A phenylalanine on a loop, approached by several binder side chains at once, marks this site on a DUF739 family protein from Erysipelotrichales. The binder is a 79-residue miniprotein. None of these designs has been made or assayed, so all structures and outcomes are predictions.

Target sequence: MSEKEQSSNRSKTNSRELEVEITRKGMTVREIARQMGITEQSFYNKLNNRTEFKASEIQILCDILGLSDMRLFFYKET

Starting binder: SEEVIIEELIIRELARIGISEADLREIARLTYPDYLREVRRQAGSGNDAAIVRITYRGRNFHAFYFRKNGRLVLQLFPA

Modelled complex:
Amino acid sequence: MSEKEQSSNRSKTNSRELEVEITRKGMTVREIARQMGITEQSFYNKLNNRTEFKASEIQILCDILGLSDMRLFFYKET
Amino acid sequence: SEEVIIEELIIRELARIGISEADLREIARLTYPDYLREVRRQAGSGNDAAIVRITYRGRNFHAFYFRKNGRLVLQLFPA
Repeated sequence: MSEKEQSSNRSKTNSRELEVEITRKGMTVREIARQMGITEQSFYNKLNNRTEFKASEIQILCDILGLSDMRLFFYKET
Repeated sequence: SEEVIIEELIIRELARIGISEADLREIARLTYPDYLREVRRQAGSGNDAAIVRITYRGRNFHAFYFRKNGRLVLQLFPA
């Protein structure tokens, strides 16, 4: 039997790996933010885990970066 | 209810941490109503992607739902 989900359990992005993927694509934050339809400041806030990426933003970003799963946006530090 | 696709890569990754395919199917069944609620909250923006959170047998998960070629796909990640 499942328990009711507790509020405020936020997803966490693996910032280091996301930066690696951006670099591998040869893209800048400016280009990525433009394609996502958000500001660079909004992107940096999300990259630094000050705010969450929305589900729609995760899907778009994975499409841009060629990622087949969303693992780096649901990072759990050990 | 709608058929939810769980990709083989996700099934294999979760099996490595002790979450069987049967567990995945149950988690999908349990989270699907919350997915529908979240999509409705988004007011039909044309974006059907949503993150649903669940505790299953004492373990926390993020269930990421999204559309791919018209089909509803679920990827599940430990929280």

That phenylalanine is the target's Phe74, which lies in a nonpolar patch with Ala55, Ile58 and Met70. The binder covers it with Ile51, His62, Phe64 and Phe77, and makes polar contacts around the rim. Each design edits the incumbent, the best binder so far. Edited residues always belong to the binder.

Problem. What happens when Gln75, on the third strand, becomes Val?

Solution. Predicted affinity falls. Gln75 hydrogen-bonds to the target backbone at Ser68 and Met70 and rests against Asp69. Valine, short and without polar side-chain atoms, keeps no lasting contact, which probably explains the loss.

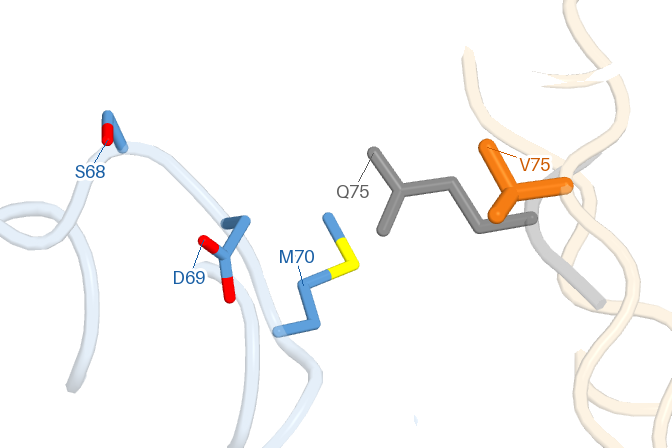
Gln75 to Val near target Ser68, Asp69 and Met70, with the old side chain gray, the new orange and the target blue. Only one of the repeated predictions is pictured each time, with dashes for its possible hydrogen bonds; only those that persist from model to model count as bonds in the text.

Problem. How does the binder fare with Ala49 to Ile, in a loop, and Phe64 to Trp, on the second strand?

Solution. It scores far below the incumbent. Ala49 sat against target Ala55, and Phe64 against Ala55, Ile58, Met70 and Phe74. Now no reliable binding arrangement emerges. Either larger side chain might crowd the patch.

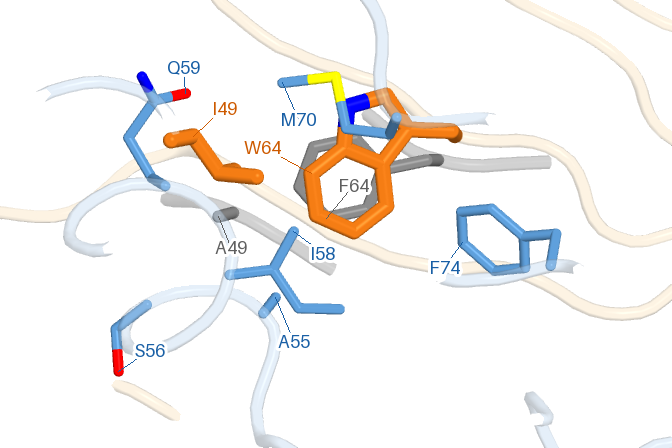
Phe64 to Trp and Ala49 to Ile, near target Ala55, Ile58, Met70 and Phe74.

Problem. What follows from Ile10 to Val, in the first helix, with Phe66 to Pro, on the second strand?

Solution. Predicted affinity falls steeply, and the binder cannot be placed with confidence. Ile10 only grazed target Asp69, whereas Phe66 lay against Gln59 and Met70. Proline lacks the backbone NH used in strand pairing, making it the likelier, though unproven, cause.

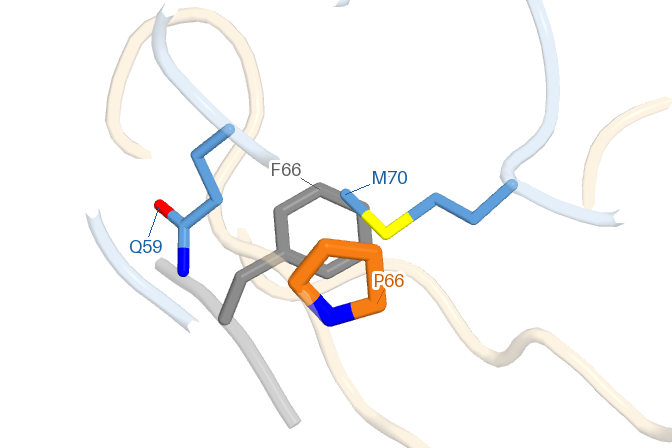
Phe66 to Pro beside target Gln59 and Met70.

Problem. What does Phe66 to Met do?

Solution. This design scores above the incumbent, and Met66 is carried forward. It meets the same target residues, Gln59 and Met70. A flexible nonpolar chain may settle between them more easily than a rigid ring.

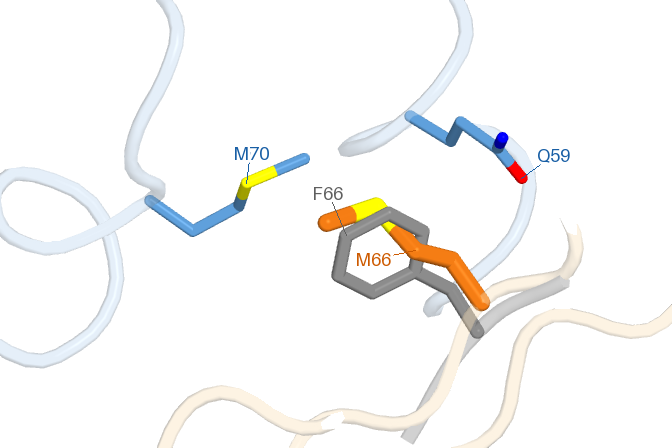
Phe66 to Met beside target Gln59 and Met70.

Problem. How do Leu9 to Arg and Glu13 to Pro, both in the first helix, affect the design?

Solution. Predicted affinity rises, and both edits stay. Leu9 merely brushed target Asp69, while Arg9 hydrogen-bonds to the side chain and backbone of Ser68. Glu13, salt-bridged to target Arg71 at the start, had no stable partner in the incumbent, and Pro13 only skims Arg71. Met66 loses touch with target Gln59. Arginine's reach to the polar rim plausibly helps, but neither edit is tested alone.

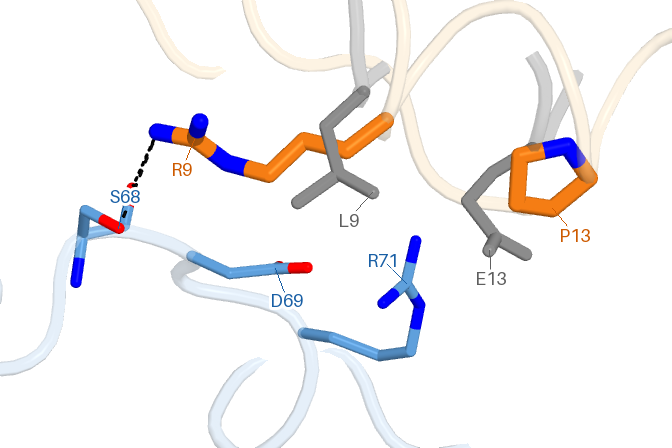
Leu9 to Arg and Glu13 to Pro, near target Ser68, Asp69 and Arg71.

Problem. What comes of Arg67 to Phe, on the second strand, with Phe77 to Tyr, on the third?

Solution. The pair scores far below the incumbent. Position 67 keeps its backbone hydrogen bond to target Gln59. Tyr77 retains the packing on target Met70, Arg71 and Phe74 and adds a bond to Met70's backbone, but binder Gln75 loses its own bond there, and Ala49 parts from target Gln59. These shifts hardly explain so large a drop.

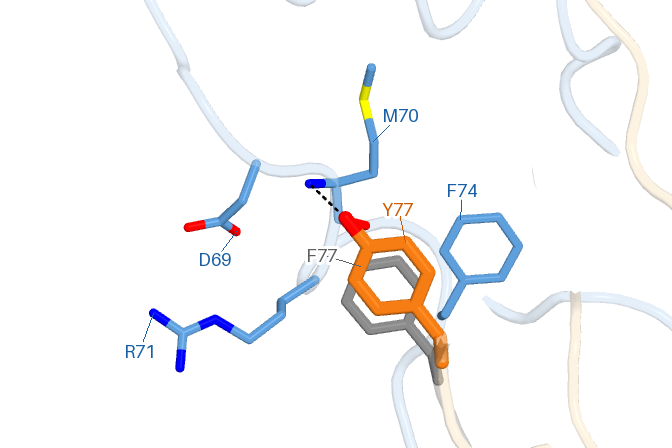
Phe77 to Tyr among target Asp69, Met70, Arg71 and Phe74.

Problem. What is the effect of His62 to Asn, on the second strand?

Solution. Predicted affinity holds about level, and the incumbent stays. Histidine bonded to the backbone of target Asn9 and touched Ser11 and Phe74. The smaller asparagine keeps only Phe74, suggesting that the other contacts add little.

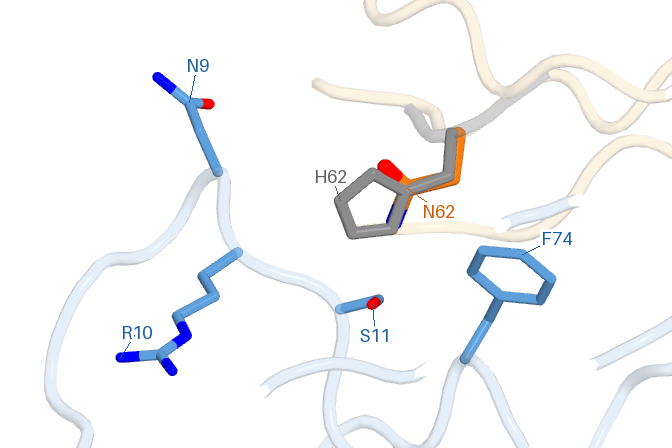
His62 to Asn near target Asn9, Ser11 and Phe74.

Problem. Where do Ile51 to Val, on the first strand, and Phe64 to Met leave the design?

Solution. They leave it scoring far below the incumbent. Both keep their target partners, including Ala55 and Phe74, while binder Met66 regains target Gln59 and Gln75 leans on Met70. The contacts do not account for the result, though slimmer side chains may fill the patch less snugly.

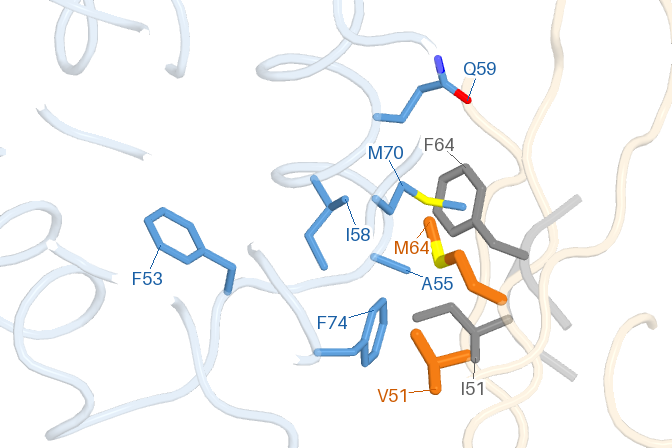
Phe64 to Met and Ile51 to Val, facing target Ala55, Ile58, Met70 and Phe74.

Problem. What happens with Arg9 to Thr and Phe64 to Trp?

Solution. Predicted affinity falls sharply, with no dependable model of the complex. Threonine is probably too short for arginine's bonds to target Ser68. Both designs with Trp64 lose a clear placement, hinting that its double ring is too bulky, although each carries another edit.

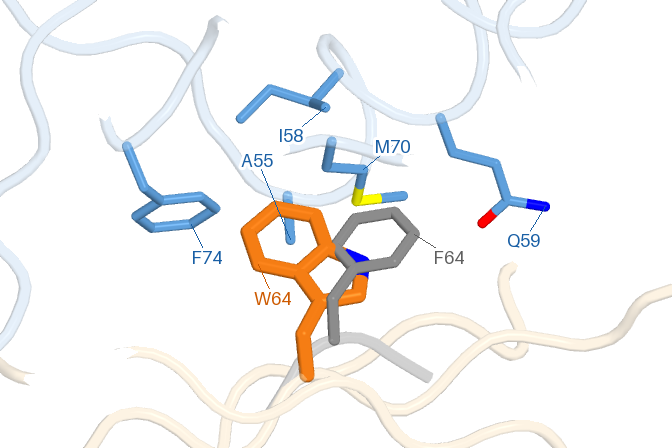
Phe64 to Trp facing target Ala55, Ile58, Met70 and Phe74.

Problem. How do the loop edits Gly46 to Pro and Arg57 to Lys compare?

Solution. Together they score above the incumbent and are carried forward. Gly46 had no persistent contact, but Pro46 nestles against the target's helical Ser56 and Ile60. Neither residue at 57 holds on to the target. The added packing is the likelier source of the gain, though it is not isolated.

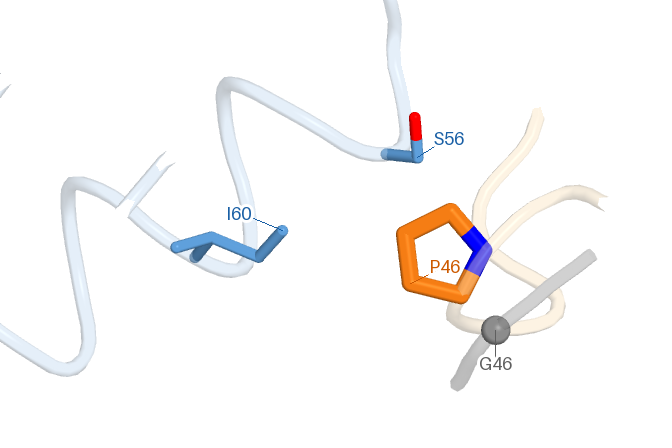
Gly46 to Pro beside target Ser56 and Ile60.

Problem. What results from Pro46 to Ala with Phe77 to Lys?

Solution. There is a large fall in predicted affinity. Ala46 scarcely reaches target Ile60, and Lys77 trades the ring's packing for glancing contact with target Asp69 and Arg71. Binder Arg9 swaps its side-chain bond with target Ser68 for a salt bridge with Asp69, and Arg53 loses its bond to target Asn9. Reduced nonpolar cover probably outweighs the new charge pair.

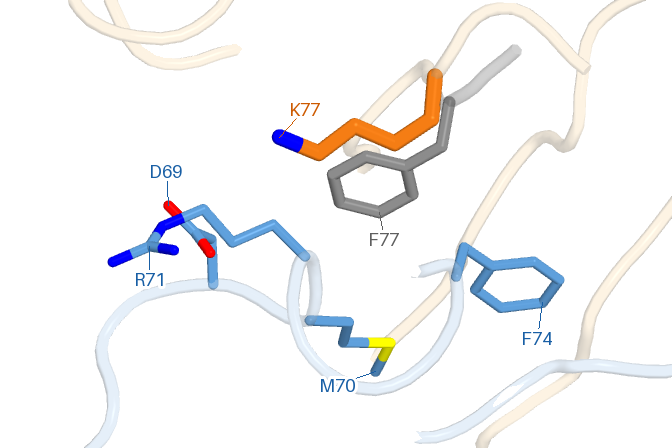
Phe77 to Lys among target Asp69, Met70, Arg71 and Phe74.

Problem. What do Ala49 to Glu and Ile54 to Thr, the latter on the first strand, bring?

Solution. The design scores far below the incumbent, and it docks differently. Ala49 fitted against target Ala55 and Gln59, whereas Glu49 hydrogen-bonds to Ser56. Thr54 loses isoleucine's faint contact with target Glu3, Lys4 and Glu5. A long, charged side chain may not fit where alanine did.

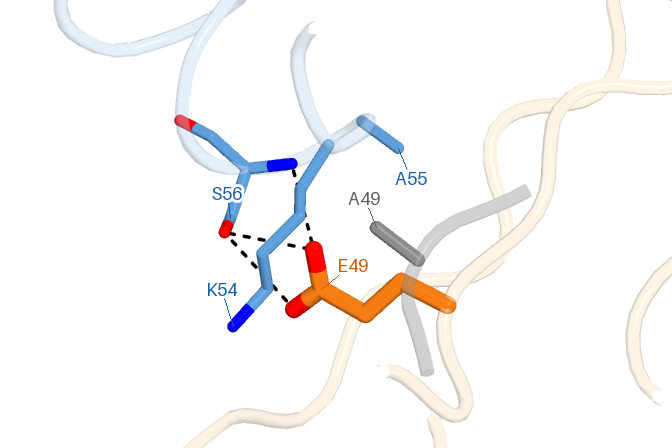
Ala49 to Glu near target Lys54, Ala55 and Ser56, with the old binder overlaid on the new pose.

Problem. How does the binder respond to Leu30 to Pro, in the second helix, and Lys57 to Pro?

Solution. Predicted affinity falls a long way. Neither position has a regular target partner before or after, yet binder Arg53 loses its links to target Asn9 and Glu52, and His62 leaves Ser11. Proline may distort the helix or loop and so shift the binding face.

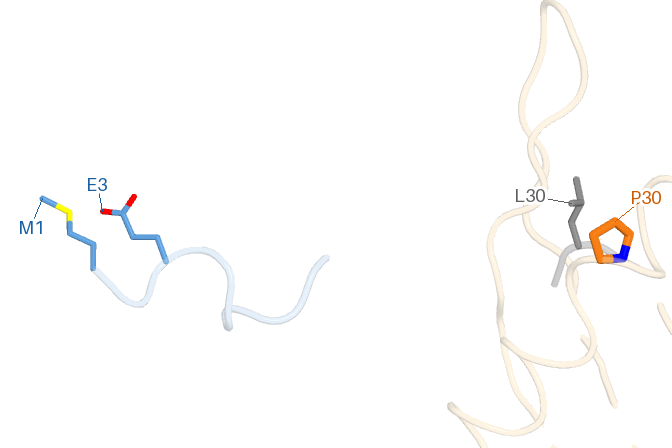
Leu30 to Pro, with target Met1 and Glu3.

Problem. What happens with Asn47 to Asp, in a loop, and Phe77 to Asn?

Solution. This pair scores far below the incumbent, and its position on the target is uncertain. Asn47 bonded to the backbone of target Ser56 and lay against Gln59. Aspartate lacks that amide's hydrogen-bond donor, and Asn77 offers little nonpolar surface for target Met70 and Phe74. Either could matter.

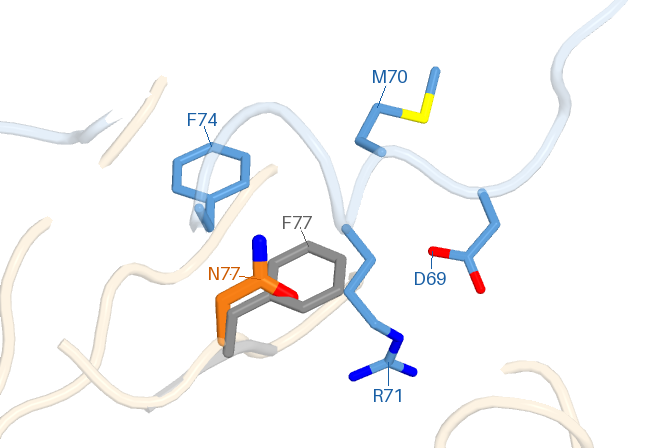
Phe77 to Asn near target Met70, Arg71 and Phe74, with the variant overlaid on the earlier pose.

Problem. What does Met66 to Thr do?

Solution. Predicted affinity falls heavily. Threonine gains a hydrogen bond to target Gln59 but abandons Met70, and binder Pro46 and Ala49 lose contact with target Ile60 and Gln59 respectively. With methionine ahead of both phenylalanine and threonine, this position seems to prefer a long, pliable, nonpolar chain.

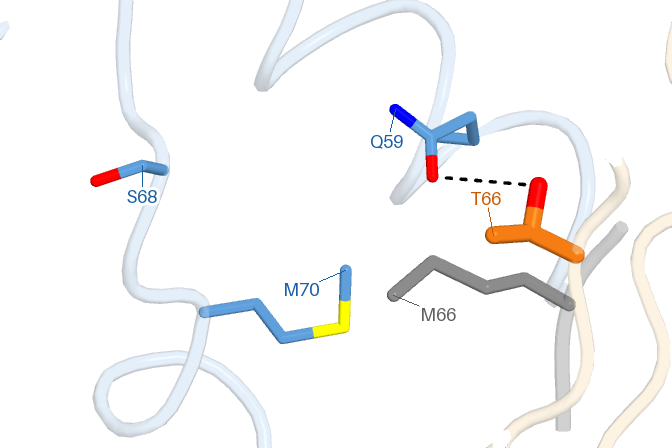
Met66 to Thr near target Gln59, Ser68 and Met70.

Problem. How does Pro46 to Lys fare?

Solution. It scores about even with the incumbent, which is retained. Lysine gives up target Ser56 but still lies along Ile60 and bonds to the backbone of Met36. Its hydrocarbon stem and charged tip may together make up for the ring.

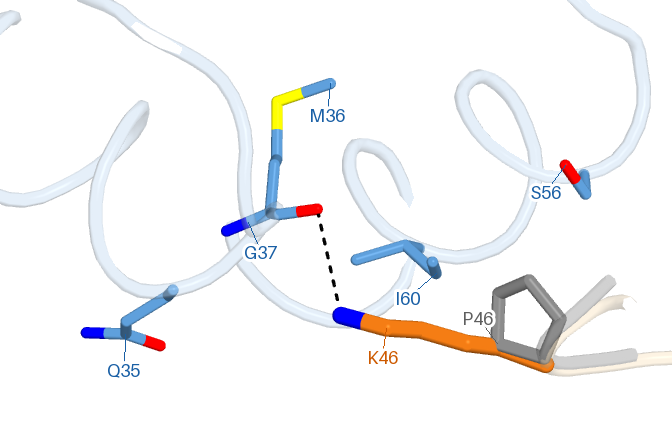
Pro46 to Lys near target Met36, Ser56 and Ile60.

Problem. What follows from Ala50 to Lys and Ile51 to Val, neighbors on the first strand?

Solution. Predicted affinity falls greatly, and no convincing complex forms. Ala50 lightly touched target Ala55, while Ile51 pressed against Ala55 and Phe74. Both Val51 designs fare badly, so the missing methyl group may matter, but Lys50 could also interfere.

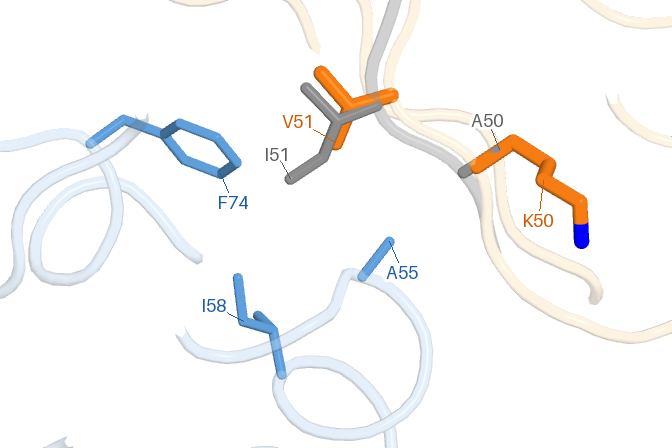
Ile51 to Val and Ala50 to Lys, near target Ala55, Ile58 and Phe74.

The best design overall carries Arg9, Pro13, Pro46, Lys57 and Met66. It scores far above the start, and its interface is predicted with confidence.

Final binder: SEEVIIEERIIRPLARIGISEADLREIARLTYPDYLREVRRQAGSPNDAAIVRITYKGRNFHAFYMRKNGRLVLQLFPA

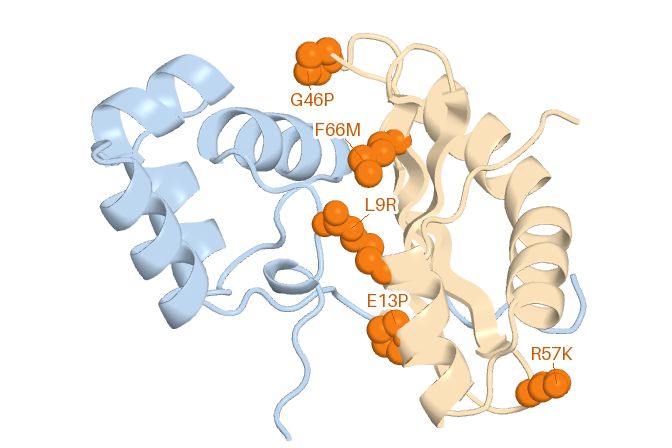
The final complex, target pale blue and binder pale orange, with side chains changed from the start as orange spheres.

The predictions favor close nonpolar cover of the target's Ala55, Ile58, Met70 and Phe74: isoleucine at binder position 51, phenylalanine at 64 and 77, flexible methionine at 66, and small alanine at 49. Only position 66 among these is tested by single edits. At the rim, they favor Gln75 reaching the target backbone and, less certainly, Arg9 reaching target Ser68. Position 46 accepts proline or lysine against target Ile60, and 62 accepts histidine or asparagine.

The predictions argue against resizing the central side chains, putting polar residues at 66 or 77, and placing proline in the second strand or second helix, though much of that evidence comes from paired edits. On this target, a new hydrogen bond or salt bridge is not expected to repay lost nonpolar packing at the center.